Substitutions in a nanobody directed at a cyclic nucleotide-binding domain-containing protein

The target, a cyclic nucleotide-binding domain-containing protein from Roseobacteraceae or possibly one domain of it, had the sequence: MPNDSFKDFATSLYSPAERIEEIIPDDLTDLAHVTRALNVSVAGTVRVITAGGDESDVFIAAGVPFPLRVTRVLATGTSATGIRGLY

The starting nanobody had the sequence: QVQLQESGGGLVQAGGSLRLSCAASAAIVSIYYMGWYRQAPGKERAAAAAANHNGNANAADSVKGRFTISRDNAKNTVYLQMNSLKPEDTAVYYCAARDFGGTGFDYWGQGTQVTVSS

Predicted complex (target, then binder):
């Protein structure tokens, strides 16, 4: 286990994500965890419901973290693939 | 190309039940997000029930407790059990499949009419 110089610091909204999970878009089911960012393998539109309650879409380039607090990734309106939630 | 074929629609009295079937022409049911969508006259198409390839299944709030989606991977078929039907459930019901690991194409059936009389 490598040393973690930041293990005793509280996490803030600006802290790097410590967790990652694959997201299966789903029109009817919320994510298990609110994201700090999204990442996609293939660029495209990702339609979401945000923590602020907005339902809309964003275009996300492949391989980069897109900072957004997301509660649901919708199947309808999402063309990106390989979607991962960072949190 | 994958083809989806719905069956089981028809006319039913309020309080009745119907079971819709969606047969896929290829073995995609276990690896795709599968769902039932409906479009009532003058309304936008909306999700009624869906299940992902990890076995999670859910239904829209308006039909929760009455509609249940299920899969039979051996038959490559998805079902929608609709109980306690109401006139507001009258719509064309579509089966849909989404490929989240491939080309990003959505596959849709041609739809089956469900009519619930009062």
């Amino acid at each position: 286990m490598p040393n973690d110089s930041f293990k005793d610091f509280a996490t803030s909204l600006y802290s790097p994500a410590e967790r990652i999970e694959e997201i299966i878009p789903d029109d009817l089911t919320d994510l298990a965890h609110v994201t700090r960012a999204l990442n996609v393998s293939v660029a495209g539109t990702v339609r979401v419901i945000t923590a602020g309650g907005d339902e809309s879409d964003v275009f996300i380039a492949a391989g980069v973290p897109f900072p957004l607090r997301v509660t649901r990734v919708l199947a309808t309106g999402t063309s990106a693939t390989g979607i991962r939630g960072l949190y | 190309q994958v083809q989806l074929q719905e069956s089981g629609g028809g006319l039913v009295q309020a309080g009745g039940s119907l079971r819709l079937s969606c047969a896929a022409s290829a073995a995609i049911v276990s690896i795709y997000y599968m769902g039932w969508y409906r479009q009532a006259p003058g309304k936008e198409r909306a999700a009624a029930a869906a299940a992902n390839h990890n076995g999670n299944a859910n239904a829209a709030d308006s039909v929760k407790g009455r509609f249940t989606i299920s899969r039979d991977n051996a038959k490559n078929t998805v079902y929608l059990q609709m109980n306690s039907l109401k006139p507001e459930d009258t719509a064309v019901y579509y089966c849909a499949a989404r490929d989240f690991g491939g080309t990003g194409f959505d596959y849709w059936g041609q739809g089956t009419q469900v009519t619930v009389s009062s």

The site lay mainly on two target loops, around I24–T29 and A75–T81 (numbering is sequential along each chain, not an antibody scheme). The nanobody initially met the first through CDR2, F100 of CDR3 and framework residues Y37 and A47, and the second through CDR3, while its Y33 bridged both. All structures described here, and all gains or losses in binding, were computational estimates rather than measurements.

1. Y33A with G102I was judged a heavy loser for predicted binding. In CDR1, Y33 had rested against target D26 and A75 and hydrogen-bonded to the D27 backbone, whereas G102 in CDR3 only grazed target T81. The variant could not be placed reliably, perhaps because alanine could not span the two loops.

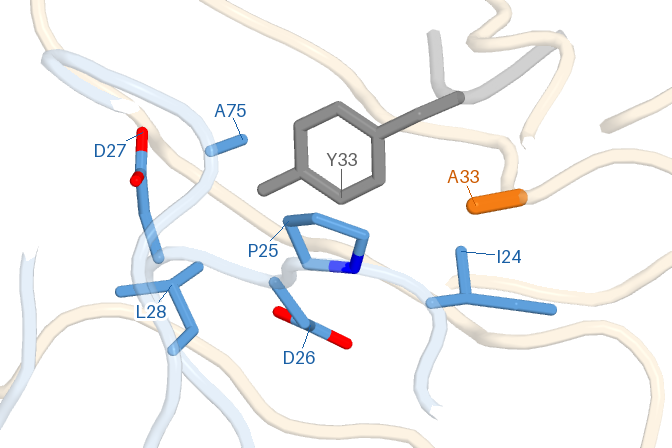
Y33A is shown with the old side chain in gray, the new in orange, and target residues including D26, D27 and A75 in blue. The close-ups each come from a single predicted structure, whose polar contacts are dashed; only those that persist from model to model count as bonds in the text.

2. Relative to the running best, the H53Q, F100Y and G104D variant was predicted to bind better, and it was carried forward. D104 made a backbone-to-backbone hydrogen bond with target T78, where glycine had no stable contact. Q53 loosened from target I24, and position 100 left target P25 to brush E22. Nanobody Y32, N52 and N56 gained contacts with target I24, D26 and T29, respectively, which may have offset losses at nanobody N58 and R98.

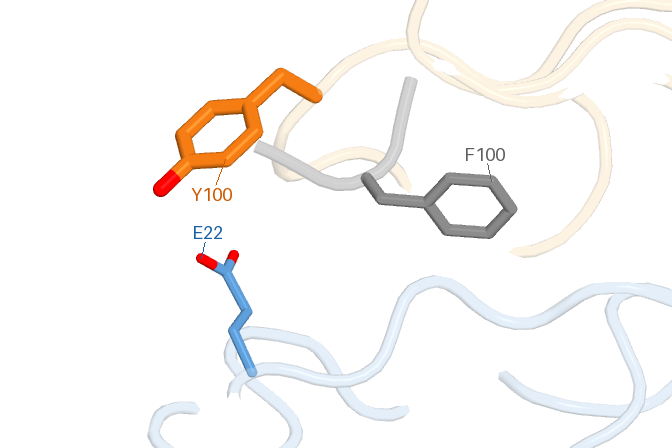
F100Y is shown near target E22, with the old nanobody superposed on the new pose.

3. When D99E and F105L were introduced into CDR3, predicted binding improved greatly, and both were kept. Position 99 made no lasting target contact before or after, but L105 lay against target A75 and T76, where phenylalanine had met only A75. Nanobody N54, R98 and D104 also gained contacts with target I24, T78 and the G77 backbone, respectively. Leucine may have fitted this loop better, although its effect was not isolated.

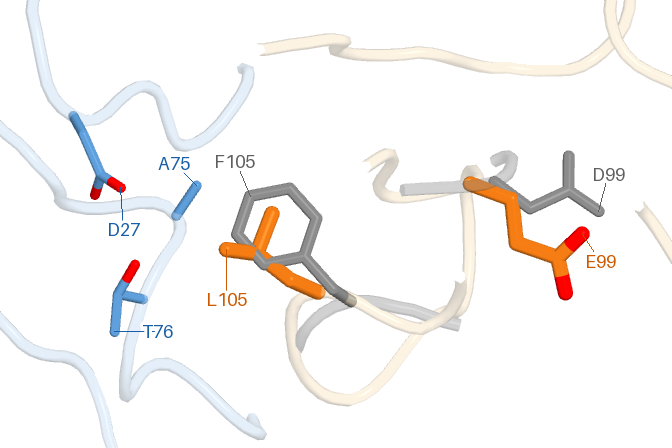
F105L and D99E are shown with target D27, A75 and T76.

4. The combination of Y32K, N52V and G102N lost by a wide margin in predicted binding. K32 formed a salt bridge with target E22 but gave up tyrosine's contact with target P25, while N102 remained peripheral. Valine, lacking a polar side chain, lost N52's hydrogen bond to target D26, along with its packing against I24. The new charge pair apparently could not compensate.

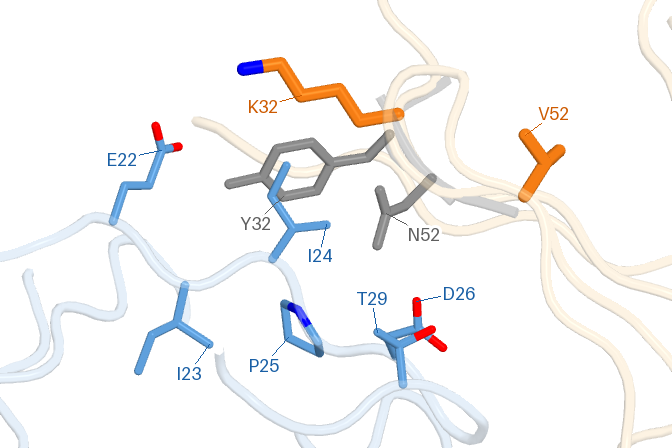
Y32K and N52V are shown with target E22, I24, P25 and D26.

5. Compared with the running best, A50I with D104E was expected to bind far worse. I50 in CDR2 still touched target L28, while the longer E104 exchanged a hydrogen bond to the target G77 backbone for contact with S79. Nanobody N52, N54 and N56 all lost packing, suggesting that added bulk displaced CDR2.

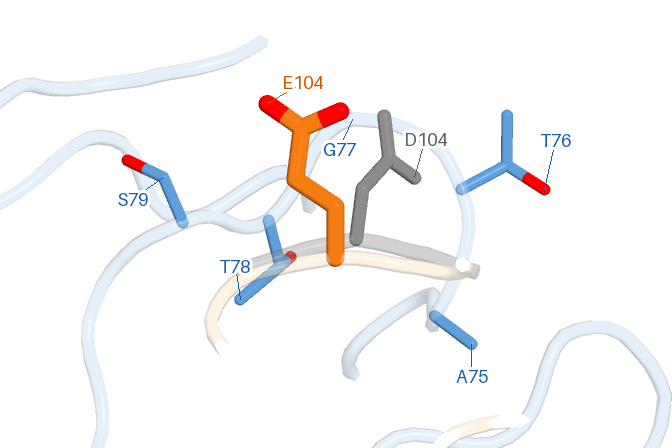
D104E is shown with target G77, T78 and S79.

6. Introducing N56H, R98H and Y100A greatly weakened modelled binding. R98 had hydrogen-bonded to the target backbone at A75, T78 and A80, whereas the shorter histidine retained only contact with target P25. H56 still met target T29, and A100 lost a marginal contact with target E22. The missing arginine bonds were a plausible cause in this setting.

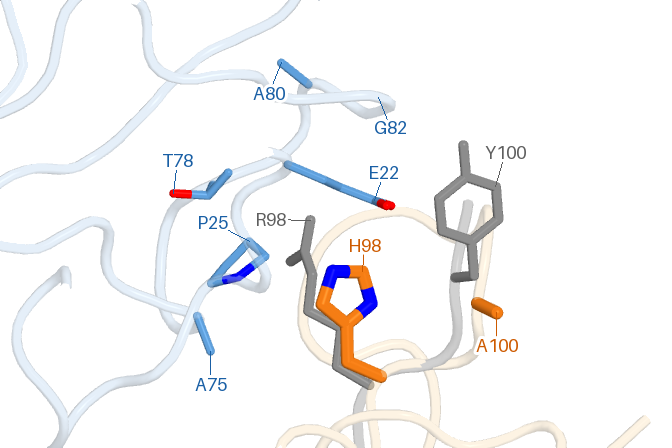
R98H and Y100A are shown with target E22, P25, A75, T78 and A80.

7. Y32P with Y33L came out far behind in computed binding. The tyrosines had together covered target I24 through D27 and A75, and no dependable complex emerged without them. Leucine lacked a hydrogen-bonding hydroxyl, and proline may have distorted CDR1.

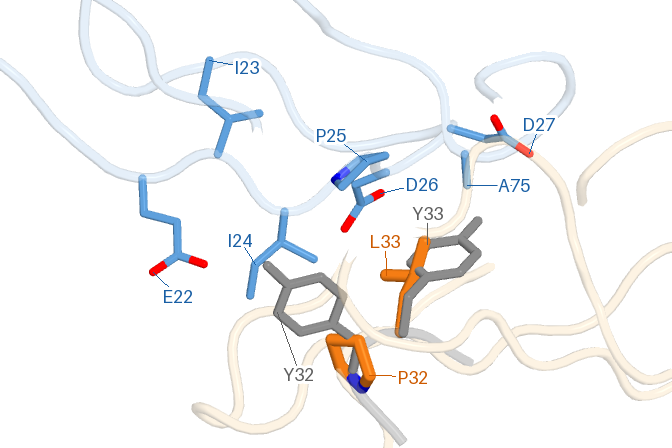
Y33L and Y32P are superposed on the earlier pose beside target I24–D27 and A75.

8. Against the running best, the G102S, T103D and L105N variant was predicted to bind much worse. T103 had leaned on target S79 and L105 on target A75 and T76, with G102 skimming the same loop. The new arrangement was uncertain, but burying more polar side chains there may have been costly.

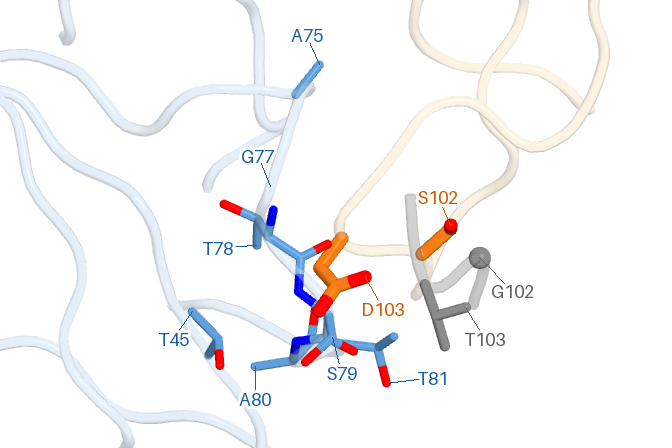
T103D and G102S are superposed on the earlier pose beside target S79, A80 and T81.

9. When Y32L, Y33K and N58M were introduced, expected binding fell sharply, and no trustworthy pose resulted. Both CDR1 rings were removed, and methionine could not reproduce the hydrogen bond from N58 to target T29. Either change could have contributed.

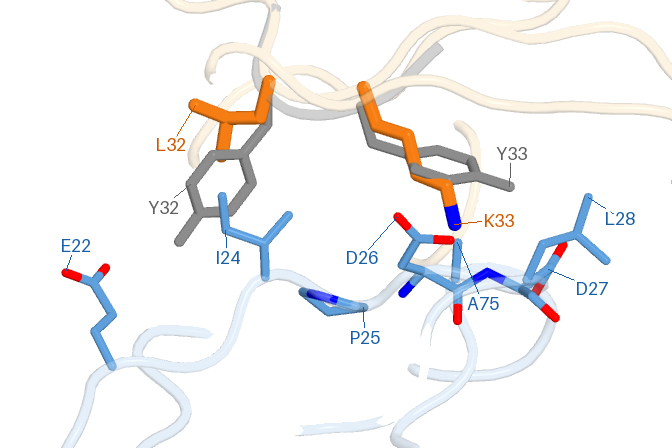
Y33K and Y32L are superposed on the earlier pose beside target I24–L28 and A75.

10. Y32F, N58S and R98Y together made a heavy loser for predicted binding. Phenylalanine preserved the ring that had covered target I24 and P25, but serine shortened the side chain that reached target T29, and tyrosine was unlikely to reproduce arginine's bonds to the target backbone. Without a reliable pose, these explanations remained tentative.

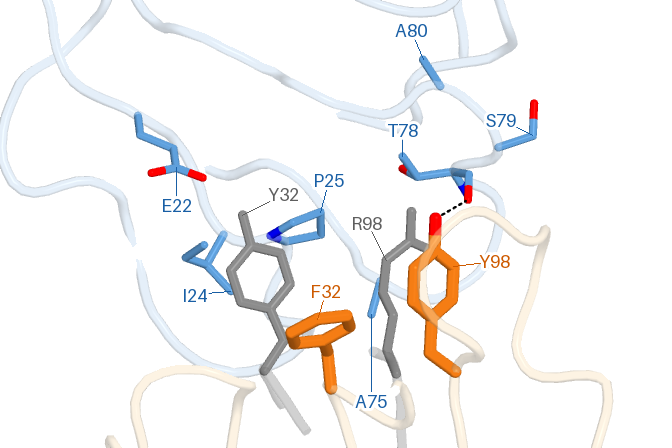
R98Y and Y32F are shown with target I24, P25, A75 and T78.

11. Relative to the running best, the A50F, N56E and G101D variant was computed to bind far worse. A50 and N56 had sat against target L28 and T29, and G101 had grazed target T81. The complex was poorly defined; phenylalanine may have crowded the interface, and the added acids may have been repelled by an already acidic site.

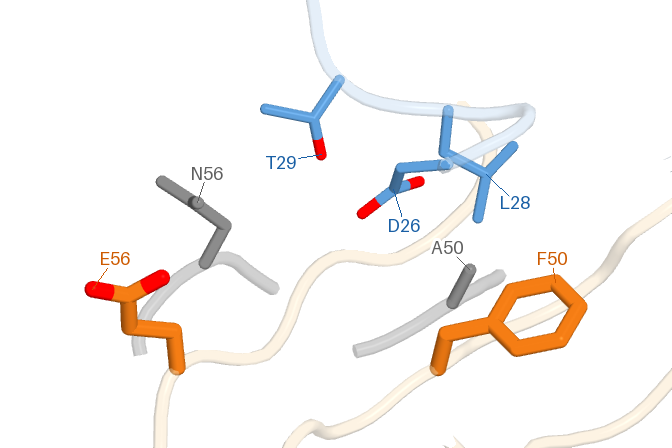
A50F and N56E are shown with target D26, L28 and T29.

12. With Y33N and N56R introduced, predicted binding was greatly weakened, and the nanobody had no settled position. Asparagine could form hydrogen bonds but probably lacked the reach and flat surface that Y33 offered target D26, D27 and A75. Arginine may also have disturbed packing against target T29.

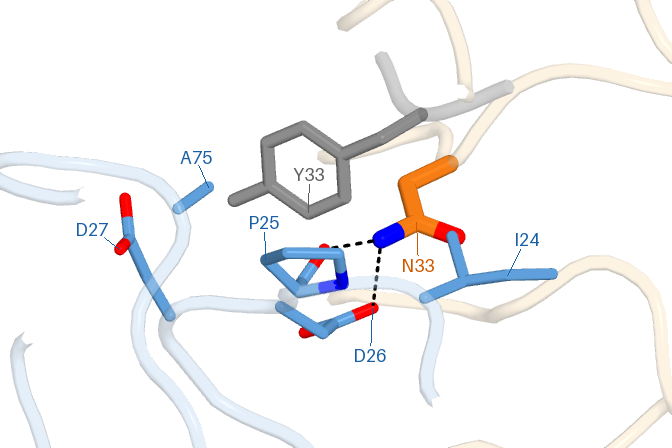
Y33N is shown with target D26, D27 and A75.

13. The set Y32V, Y100W and L105Y lost heavily in modelled binding. The smaller V32 kept target I24 but not P25, W100 still only brushed target E22, and Y105 lost leucine's hold on target A75 and T76. Several CDR2 contacts also disappeared, so the larger CDR3 rings apparently supplied nothing to offset the lost packing.

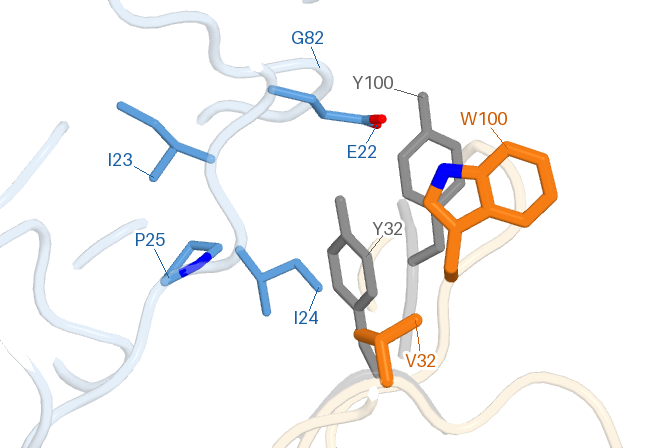
Y32V and Y100W are shown with target E22, I24 and P25.

14. Compared with the running best, the N54D, N56L and N58Y variant was expected to bind much worse. These CDR2 asparagines had lined target I24, L28 and T29. No credible pose was obtained, possibly because of negative charge near the acidic loop or excess bulk at position 58.

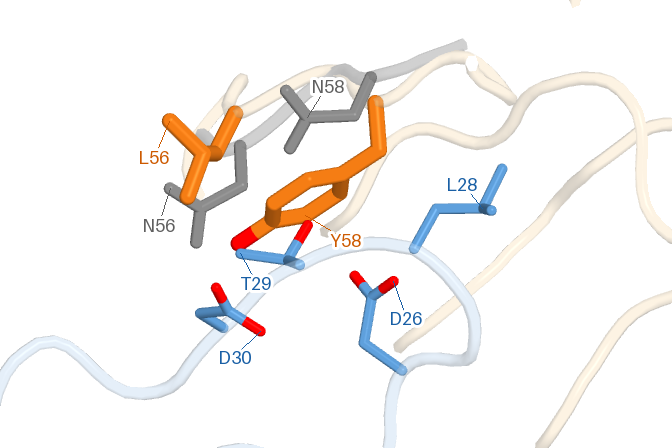
N58Y and N56L are superposed on the earlier pose beside target L28 and T29.

15. When Y32W, R98S and D104N were introduced, predicted binding improved, and the variant became the running best. The broader W32 ring covered target E22 as well as I24 and P25, and nanobody Y100 gained a hydrogen bond to that glutamate. S98 surrendered all of arginine's contacts, but N104, in place of aspartate's bond to target G77, lay against target P25 and A75 and hydrogen-bonded to the T78 backbone. The small serine may have let the neutral amide assume part of arginine's role.

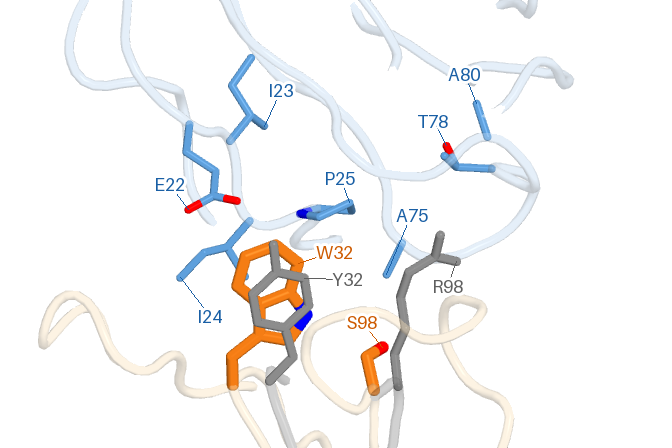
Y32W and R98S are shown with target E22, I24, P25, A75 and T78.

16. A50R with N104F was judged a loser by a large margin for predicted binding. Phenylalanine removed the amide that had fitted among target P25, A75 and T78, while arginine put a long, charged side chain near target L28. Crowding was plausible at either position, although the pose was unresolved.

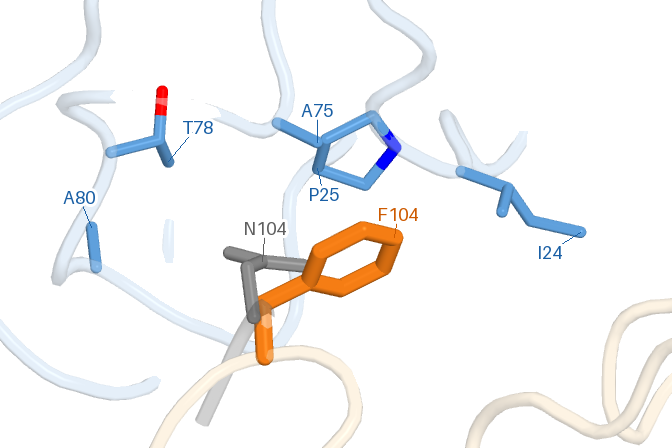
N104F is shown with target P25, A75 and T78.

17. Relative to the running best, the Y33L, N54Y and G102E variant was predicted to bind far worse. It removed the tyrosine bridging the target loops, enlarged a residue touching target I24 and added charge near target T81. As in every step that replaced Y33, no reliable complex was found.

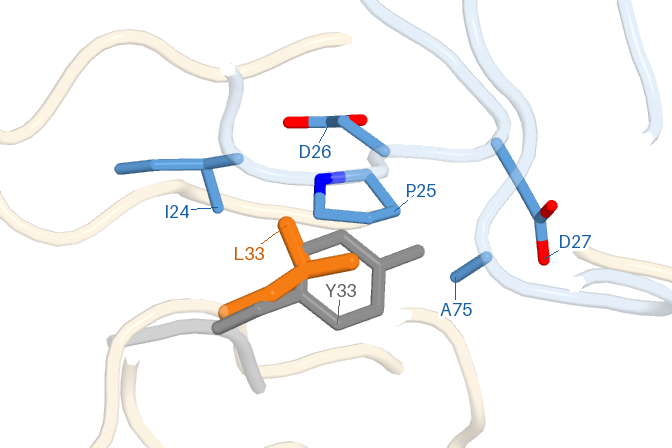
Y33L is superposed on the earlier pose beside target D26, D27 and A75.

The best design overall came from step 15 and was predicted to bind far better than the start. It carried Y32W, H53Q, R98S, D99E, F100Y, G104N and F105L, and its interface was modelled with confidence.

Its sequence was: QVQLQESGGGLVQAGGSLRLSCAASAAIVSIWYMGWYRQAPGKERAAAAAANQNGNANAADSVKGRFTISRDNAKNTVYLQMNSLKPEDTAVYYCAASEYGGTNLDYWGQGTQVTVSS

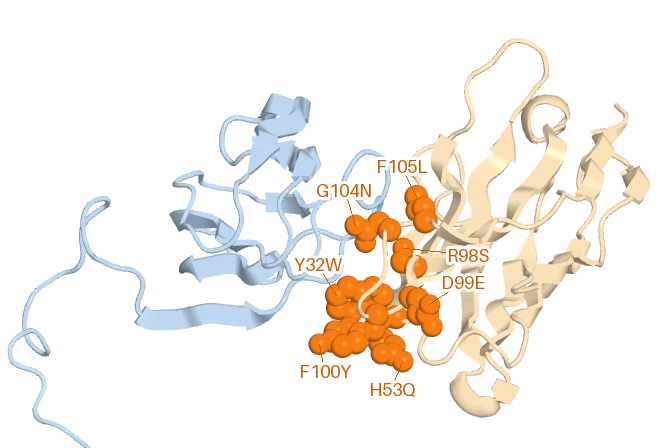
The final complex is shown with the target in pale blue, the nanobody in pale orange, and side chains differing from the start as orange spheres.

The predictions favored aromatic residues in CDR1, with W32 over target E22, I24 and P25 and Y33 between the two loops. They also favored neutral hydrogen-bond donors facing the target's acids: nanobody Y100, N52 and Y37 met target E22, D26 and D27, respectively. Compact nanobody residues A47, N54, N56 and N58 lined the remainder of the first loop. The second loop was best served by nanobody L105 against target A75 and T76, together with a partner for its backbone, either R98 or, in the best design, N104 accompanied by S98.

The predictions disfavored designs that removed the CDR1 rings, enlarged A50, replaced the CDR2 asparagines, G102 or L105, or abandoned the bonds to the target backbone without adequate compensation. Because every step combined substitutions, these preferences remained inferences about individual positions.